Client: The target is a DUF3305 domain-containing protein from Rhodospirillales.

Target sequence: MEALTEGAGAARLRVGVVLERTVSAGPWAATEWRVTDLIIGGGPEAAPQTLAAGPGWERLYAGNLEIQLFRDAIAGYLHNLGSAQPVVYVILRPDEEGDGMHPFHLTVCPVDAQDYLVGGAEVVETVAMPAAIRAWLQAFIDRHPRPEPFRKRRQTAKTATTDEAANGGGPQACGVAREGRR

Starting minibinder: NSMSPEERLIFRLYVKELEWLIKREKRLKKIFGEEGFKSAVEEQKRVFEFGMRELQRRRRARQ

Predicted structure:
């Protein structure tokens, strides 16, 4: 069972998401959502449950998601880790019924997160990257050294397209697979 | 061996985050149960230890 947090090859990590909603006072009351915490390994698979509440606010355990790492996104991971404040991106989506939000996607790649901003339907939140995730992410990077730029010598544009598909088609890499070949 | 500056930073963050988790023990146990809370603490430790071991291995390989 312990493999749940490391997955095959330590490229997947199960994470519980804690949300907080607040309601502003007044005739124009609005609900705001933010991510306050991540729980490594997650918790029970259940409907969202209240952790704490007070006047005009509620903190919820909102369930679990999995961060998946891809070798072709390592440039983005390095960009995130090199920033002043490394973050985890948490994409929130409106519930189908009611006025709530739920976490839909987790990523440590800024480019992957940016794709959700273009859509406009989801909200992209950030939370400070927990130490365990930071160490885990760096360990992944260290196991997969940056490849040499092989494309200039090996003309394989058609083959390269196939390789991109074979790499799982995850979030578009932060420049490796997308940097084109021409 | 002593830790690198990077390893020390990550370790300090880990200690603070583990303390934060323990401070919420009562509330997390209400939702996760006793075993679920223990599992969350153990998983945070396990993932952190895995990552730190790999960072130290990389540093030694450069020496």
């Amino acid at each position: 069972m312990e493999a749940l947090t490391e997955g095959a090859g330590a490229a997947r990590l199960r994470v519980g998401v804690v949300l907080e909603r607040t309601v502003s006072a007044g005739p124009w009351a609005a609900t705001e959502w933010r991510v306050t915490d991540l729980i490594i390994g997650g918790g029970p698979e259940a409907a969202p449950q209240t952790l704490a509440a007070g006047p005009g606010w509620e903190r919820l355990y909102a369930g679990n998601l999995e961060i998946q790492l891809f070798r072709d996104a390592i440039a983005g991971y390095l960009h995130n880790l090199g920033s002043a404040q490394p973050v985890v991106y948490v994409i929130l989506r409106p519930d189908e019924e009611g006025d709530g939000m739920h976490p839909f996607h987790l990523t440590v790649c800024p480019v992957d997160a940016q794709d959700y901003l273009v859509g406009g339907a989801e909200v992209v939140e950030t939370v400070a990257m927990p130490a365990a995730i930071r160490a885990w992410l760096q360990a992944f990077i260290d196991r997969h050294p940056r490849p040499e730029p092989f494309r200039k010598r090996r003309q394989t544009a058609k083959t390269a397209t196939t390789d991109e598909a074979a790499n799982g088609g995850g979030p578009q890499a932060c420049g490796v697979a997308r940097e084109g070949r021409r | 061996n002593s830790m690198s500056p990077e390893e020390r930073l990550i370790f300090r963050l880990y200690v603070k985050e583990l303390e934060w988790l323990i401070k919420r023990e009562k509330r997390l146990k209400k939702i996760f149960g006793e075993e679920g809370f223990k599992s969350a603490v153990e998983e945070q430790k396990r993932v952190f230890e895995f990552g730190m071991r790999e960072l130290q291995r990389r540093r030694r390989a450069r020496q």

Consultant: Every structure here, and every gain, loss or neutral effect, is a computational estimate rather than a measurement.

Client: What happens with R46K and F48R together?

Consultant: The calculation strongly disfavors them and cannot place the variant reliably. On the binder's second helix, Arg46 only grazes target Glu6, while Phe48 rests against target Ala131 and Ala132. Putting a charge against those alanines may be costly, but the pair does not isolate that effect.

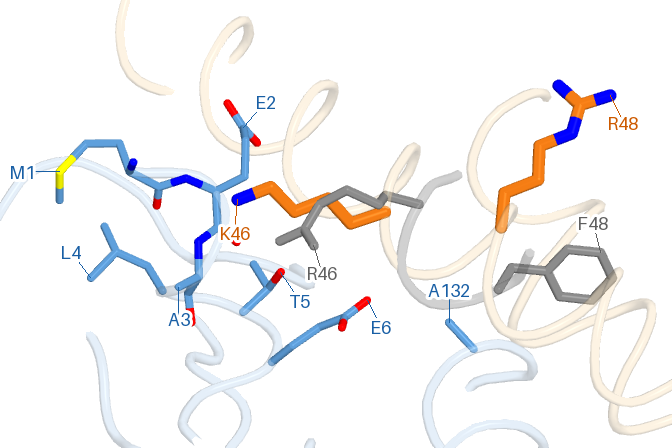
R46K and F48R overlaid on the parent pose near target Glu6 and Ala132, with old side chains gray, new ones orange and target residues blue. Dashes in these pictures mark polar contacts in a single prediction; the text counts only contacts that most of the models share.

Client: How about R24H, on the first helix?

Consultant: It is expected to help, and becomes the parent sequence. Arg24 forms a salt bridge with target Asp37, whereas His24 merely brushes target Arg59. Binder Trp20 gains contact with target Ile39, and binder Glu43 leaves target Gly41. The shorter, mostly neutral histidine may let Trp20 settle, perhaps outweighing the lost bridge.

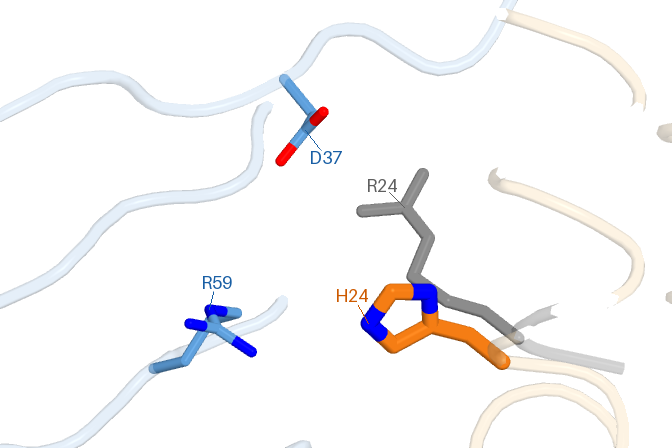
R24H with target Asp37 and Arg59.

Client: And A40Y?

Consultant: That makes a far poorer predicted binder, with no dependable placement. Binder Ala40, on the second helix, lightly touches target Ile39 and Ile40. There is probably too little room for a tyrosine ring beside that strand.

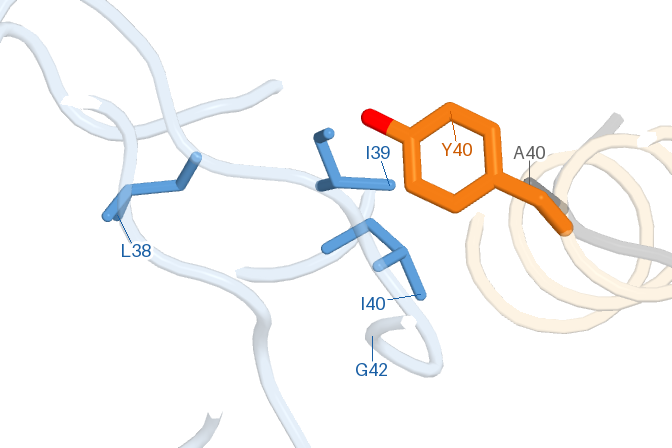
A40Y overlaid on the parent pose beside target Ile39 and Ile40.

Client: What about S39V with R46Q?

Consultant: Together they are expected to hurt greatly. Binder Ser39 and Arg46 skim target Met1 and Glu2, respectively, and neither replacement holds a contact. Binder Ile31, Glu43 and Phe48 also lose target Leu51, Glu2 and Ala132, respectively. The damage seems to spread beyond the mutated sites, though its source is unclear.

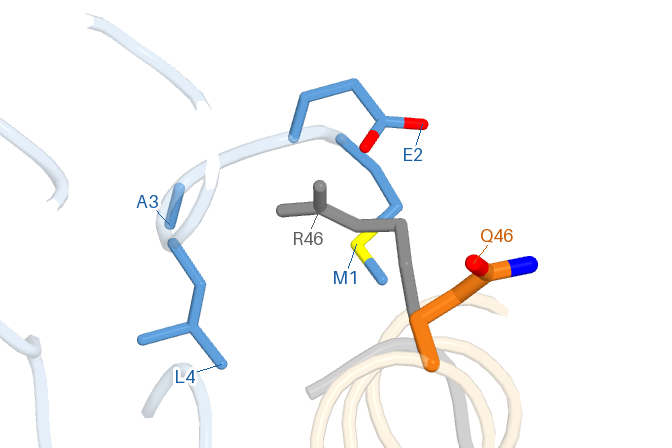
R46Q near target Met1 and Glu2.

Client: Suppose we combine I10L, E17Q and F50Y?

Consultant: The combination is heavily disfavored, and its binding mode is uncertain. In the parent, binder Ile10 lies against target Ala131. Binder Glu17 contacts target Pro130 and Ala131, hydrogen bonding to the latter's backbone, while binder Phe50 grazes target Ala139 and Arg143. Disturbing that hydrogen bond could matter, but no single mutation can be blamed.

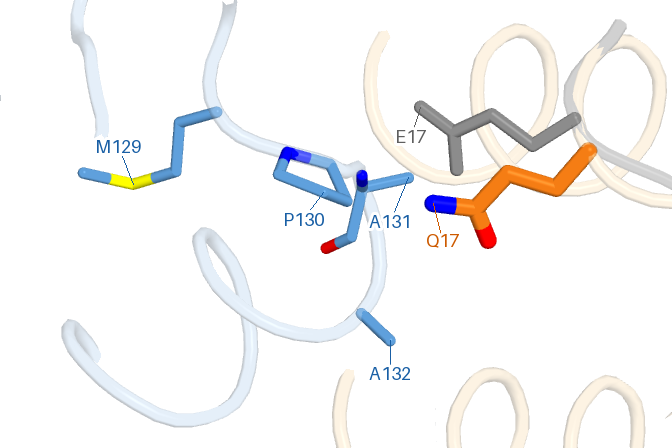
E17Q overlaid on the parent pose near target Pro130 and Ala131.

Client: And L9E with I10L?

Consultant: This variant is a better predicted binder and becomes the parent sequence. Binder Leu10 keeps isoleucine's contact with target Ala131 and also reaches target Arg134. Binder Glu9 has no consistent partner, where leucine brushed Arg134, and binder Glu43 loses target Glu2. Leucine's different branching may fit better, or an acid may suit the nearby arginine; the two cannot be separated.

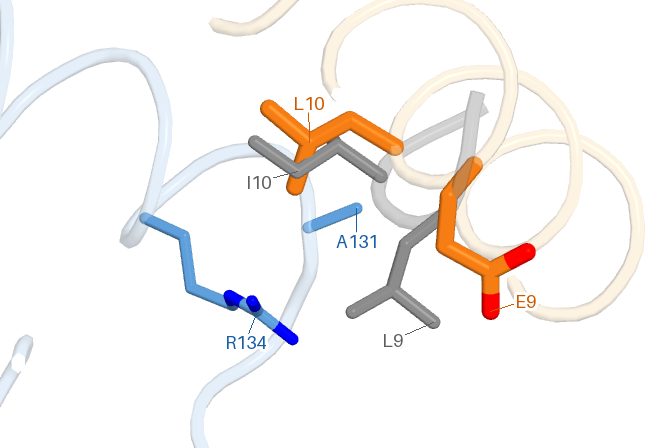
I10L and L9E beside target Ala131 and Arg134.

Client: What do L28F, V47Y and F48L do?

Consultant: They are expected to hurt badly, leaving no trustworthy model of the complex. Binder Leu28 sits at the edge of target Ile39 and Leu51. Binder Val47 nestles among target Leu13, Ile40 and Ala132, and binder Phe48 covers target Ala131 and Ala132. Tyrosine may overfill valine's space, although all three mutations reshape the hydrophobic face.

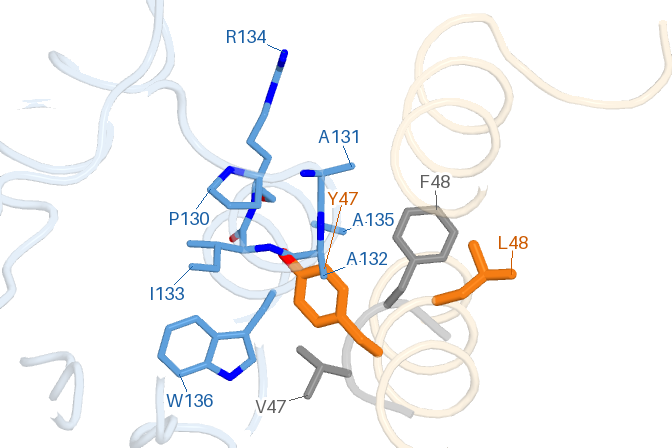
V47Y and F48L overlaid on the parent pose near target Ala131, Ala132 and Trp136.

Client: How do L10K, R46K and F50L fare?

Consultant: They give a poorer predicted binder. Lys10 only skims target Ala131 and Arg134, and Leu50 loses phenylalanine's contact with target Trp136. Binder position 46 stays unengaged. Binder Trp20 and Glu43 gain contacts, but binder Arg27 and Ile31 let go of target Leu51, and binder Lys23 approaches the like-charged target Arg59. Thinner hydrophobic packing and charge repulsion are plausible costs.

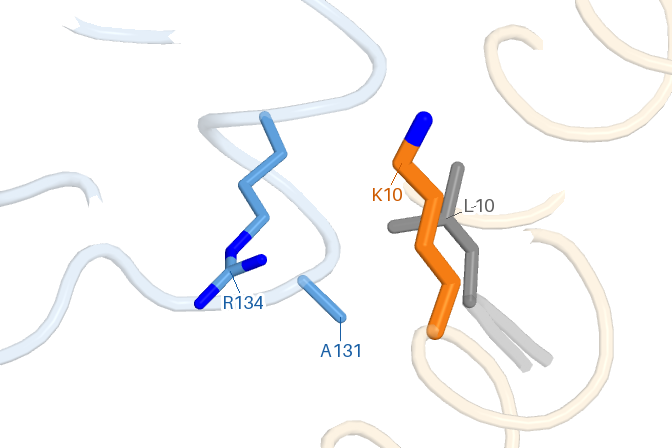
L10K beside target Ala131 and Arg134.

Client: What about G51L alone?

Consultant: The calculation disfavors it sharply and finds no reliable arrangement. Binder Gly51, on the second helix, lies just within reach of target Ala135, Trp136 and Ala139. With the helices seated as in this parent, leucine probably lacks room.

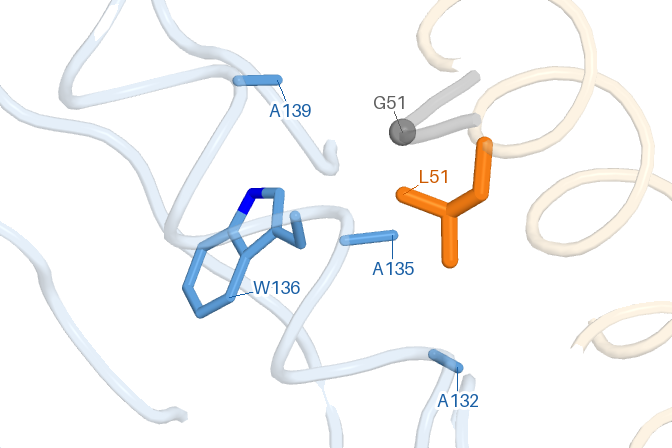
G51L with target Ala132, Ala135, Trp136 and Ala139.

Client: And E17Q alone?

Consultant: It is expected to hurt. Binder Gln17 gives up target Pro130 and Ala131, including the backbone hydrogen bond, and bonds to the backbone of target Leu38 instead. Binder Trp20 gains target Leu51 while binder Arg27 and Ile31 lose it, and binder Lys23 nears target Arg59. An amide can donate hydrogen bonds, unlike a carboxylate, which may explain the switch, but here the exchange apparently does not pay.

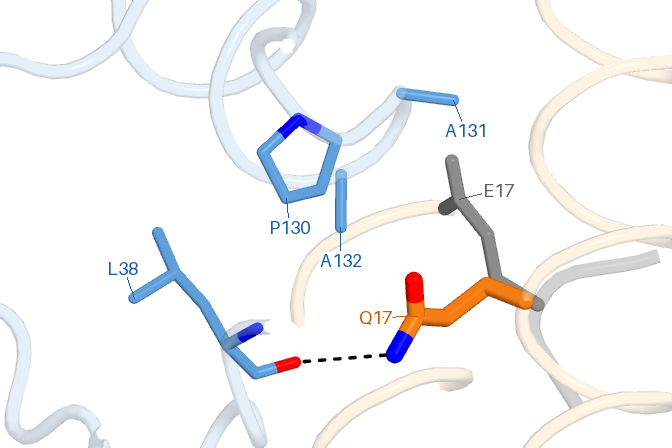
E17Q with target Leu38, Pro130 and Ala131.

Client: What does F32L do?

Consultant: It yields a poorer predicted binder. Phe32, at the end of the first helix, spreads across target Ile39, Gly43, Pro44 and Tyr61. Leucine only brushes target Gly42, Gly43 and Pro44. Binder Ile31 picks up target Pro44 and binder Glu43 picks up target Ile40, but these seem not to replace the broad, flat ring.

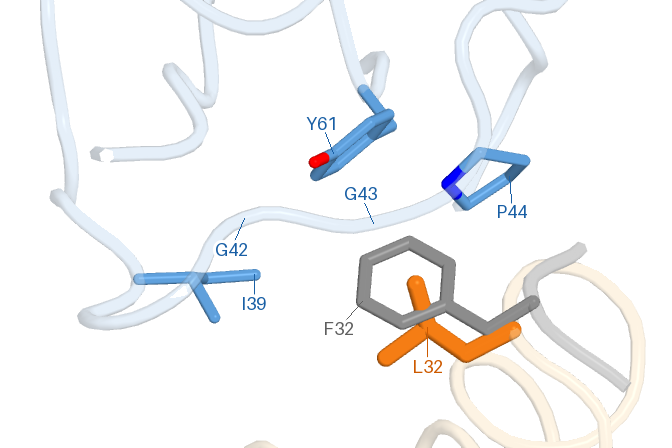
F32L with target Ile39, Gly43, Pro44 and Tyr61.

Client: And F32Y with R57D?

Consultant: That pair is strongly disfavored, with no credible placement. Binder Arg57 has no regular partner in the parent, while Phe32 occupies the patch just described. Tyrosine's hydroxyl may fit poorly there, but the charge reversal on the second helix could also contribute.

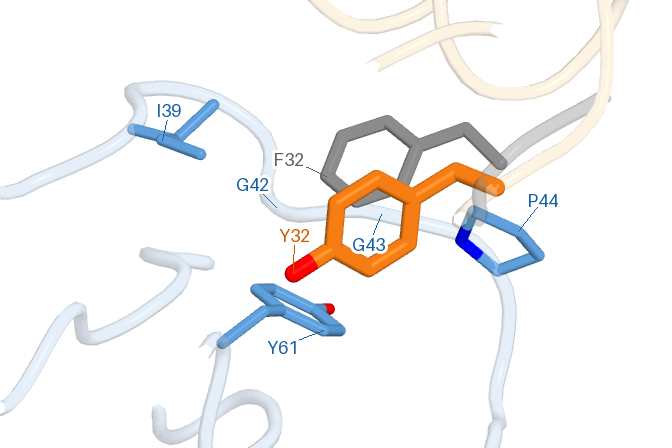
F32Y overlaid on the parent pose near target Ile39, Pro44 and Tyr61.

Client: What about Y14R and M52F?

Consultant: The prediction is essentially unchanged, so the parent sequence stays. Binder position 14 grazes target Ala131 either way, and Phe52 touches target Ala135 less than methionine does. Binder Arg27 moves its backbone hydrogen bond from target Leu51 to Thr50, while binder Ile31 and Leu55 lose target Leu51 and Ala135, respectively. The contacts do not explain why these losses are tolerated.

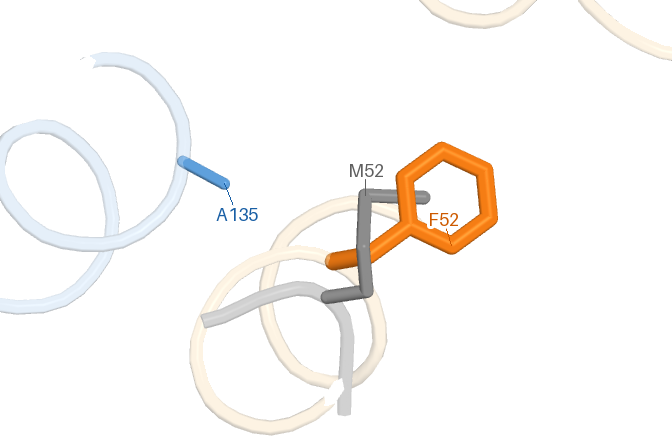
M52F beside target Ala135.

Client: How about G36L, A40R and V47M?

Consultant: They are expected to hurt severely, and the complex cannot be modelled with confidence. Binder Gly36 has no lasting contact, Ala40 borders target Ile39 and Ile40, and Val47 sits among target Leu13, Ile40 and Ala132. Crowding would fit the earlier variants enlarging positions 40 and 47, though it remains an inference.

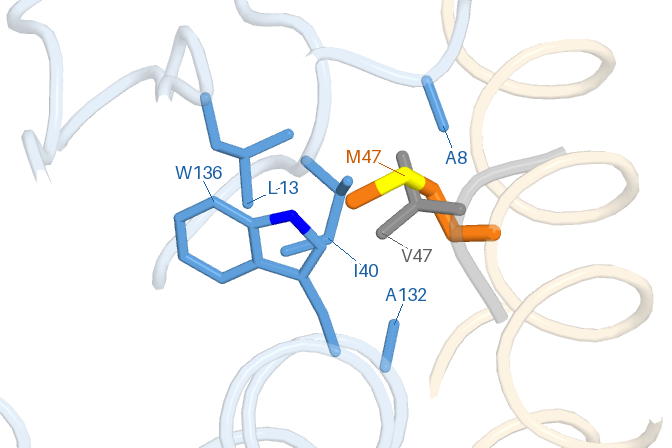
V47M overlaid on the parent pose near target Leu13, Ile40 and Ala132.

Client: And L13F, E17Q and G51L together?

Consultant: The calculation favors this variant, which becomes the parent sequence. The binder shifts on the target. Where binder Leu13 grazed target Ala131 and Arg134, Phe13 fits against target Ile40, Pro130, Ala131 and Ala132. Binder Gln17 moves from target Pro130 and Ala131 to Ile39 and Ile40, hydrogen bonding to the backbone of Ile40. Binder Leu51 now rests on target Ala132, Ala135 and Trp136.

Binder Leu10 trades target Ala131 and Arg134 for Ala132. Binder Trp20 gains target Leu51, binder Arg27 loses its hydrogen bond there, and binder Lys23 nears target Arg59. E17Q and G51L are each disfavored alone, so the mutations appear to cooperate. Phe13 may fill the space Gln17 vacates while the shift makes room for leucine, but no variant tests L13F alone.

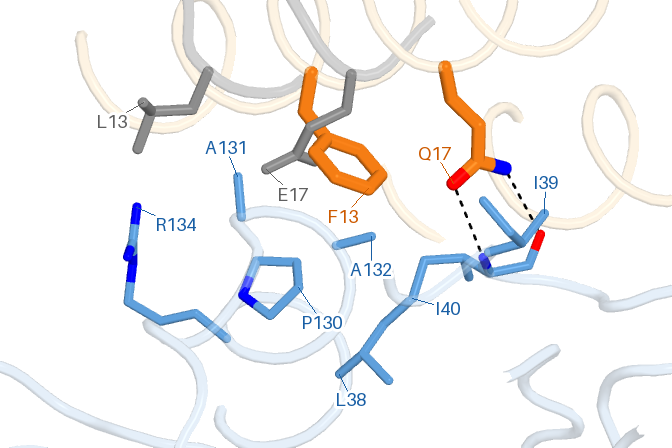
E17Q and L13F with target Ile39, Ile40, Pro130, Ala131 and Ala132.

Client: Which design comes out best?

Consultant: That last variant, carrying L9E, I10L, L13F, E17Q, R24H and G51L. It is a far better predicted binder than the start, with a confidently modelled interface.

Final sequence: NSMSPEERELFRFYVKQLEWLIKHEKRLKKIFGEEGFKSAVEEQKRVFEFLMRELQRRRRARQ

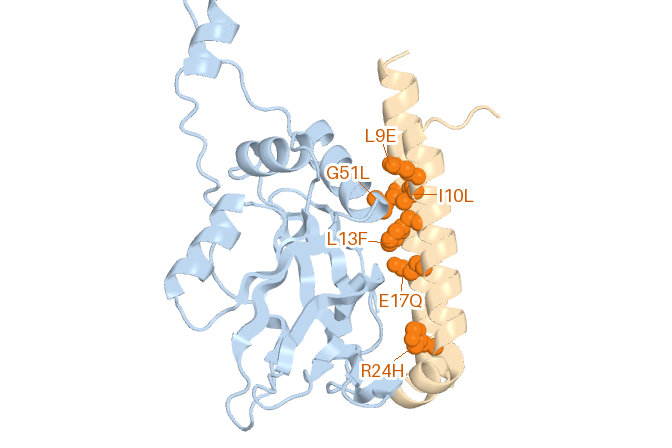
The final complex, with the target pale blue, the binder pale orange and side chains that differ from the start as orange spheres.

Client: So what does this target want from a binder?

Consultant: The predictions favor hydrophobic cover of its alanine-rich helix and neighboring strands. Binder Leu10, Phe13, Leu51 and Leu55 cover the target surface from Pro130 to Trp136. Binder Trp20, His24 and Leu28 meet target Leu51, with Trp20 also hydrogen bonding to target Asp37. Position 32 prefers phenylalanine against target Pro44 and Tyr61, and position 17 needs a polar group that reaches the target's backbone.

Complementary charges line the rim, although none is tested alone: binder Glu9, Arg46, Glu54 and Arg58 pair with target Arg134, Glu2, Arg143 and Asp142, respectively.

The predictions argue against bulk at binder position 40 and, less directly, against enlarging Val47, replacing Phe48 or putting lysine at position 10. They favor Gln17 and Leu51 only together with Phe13, in the shifted pose.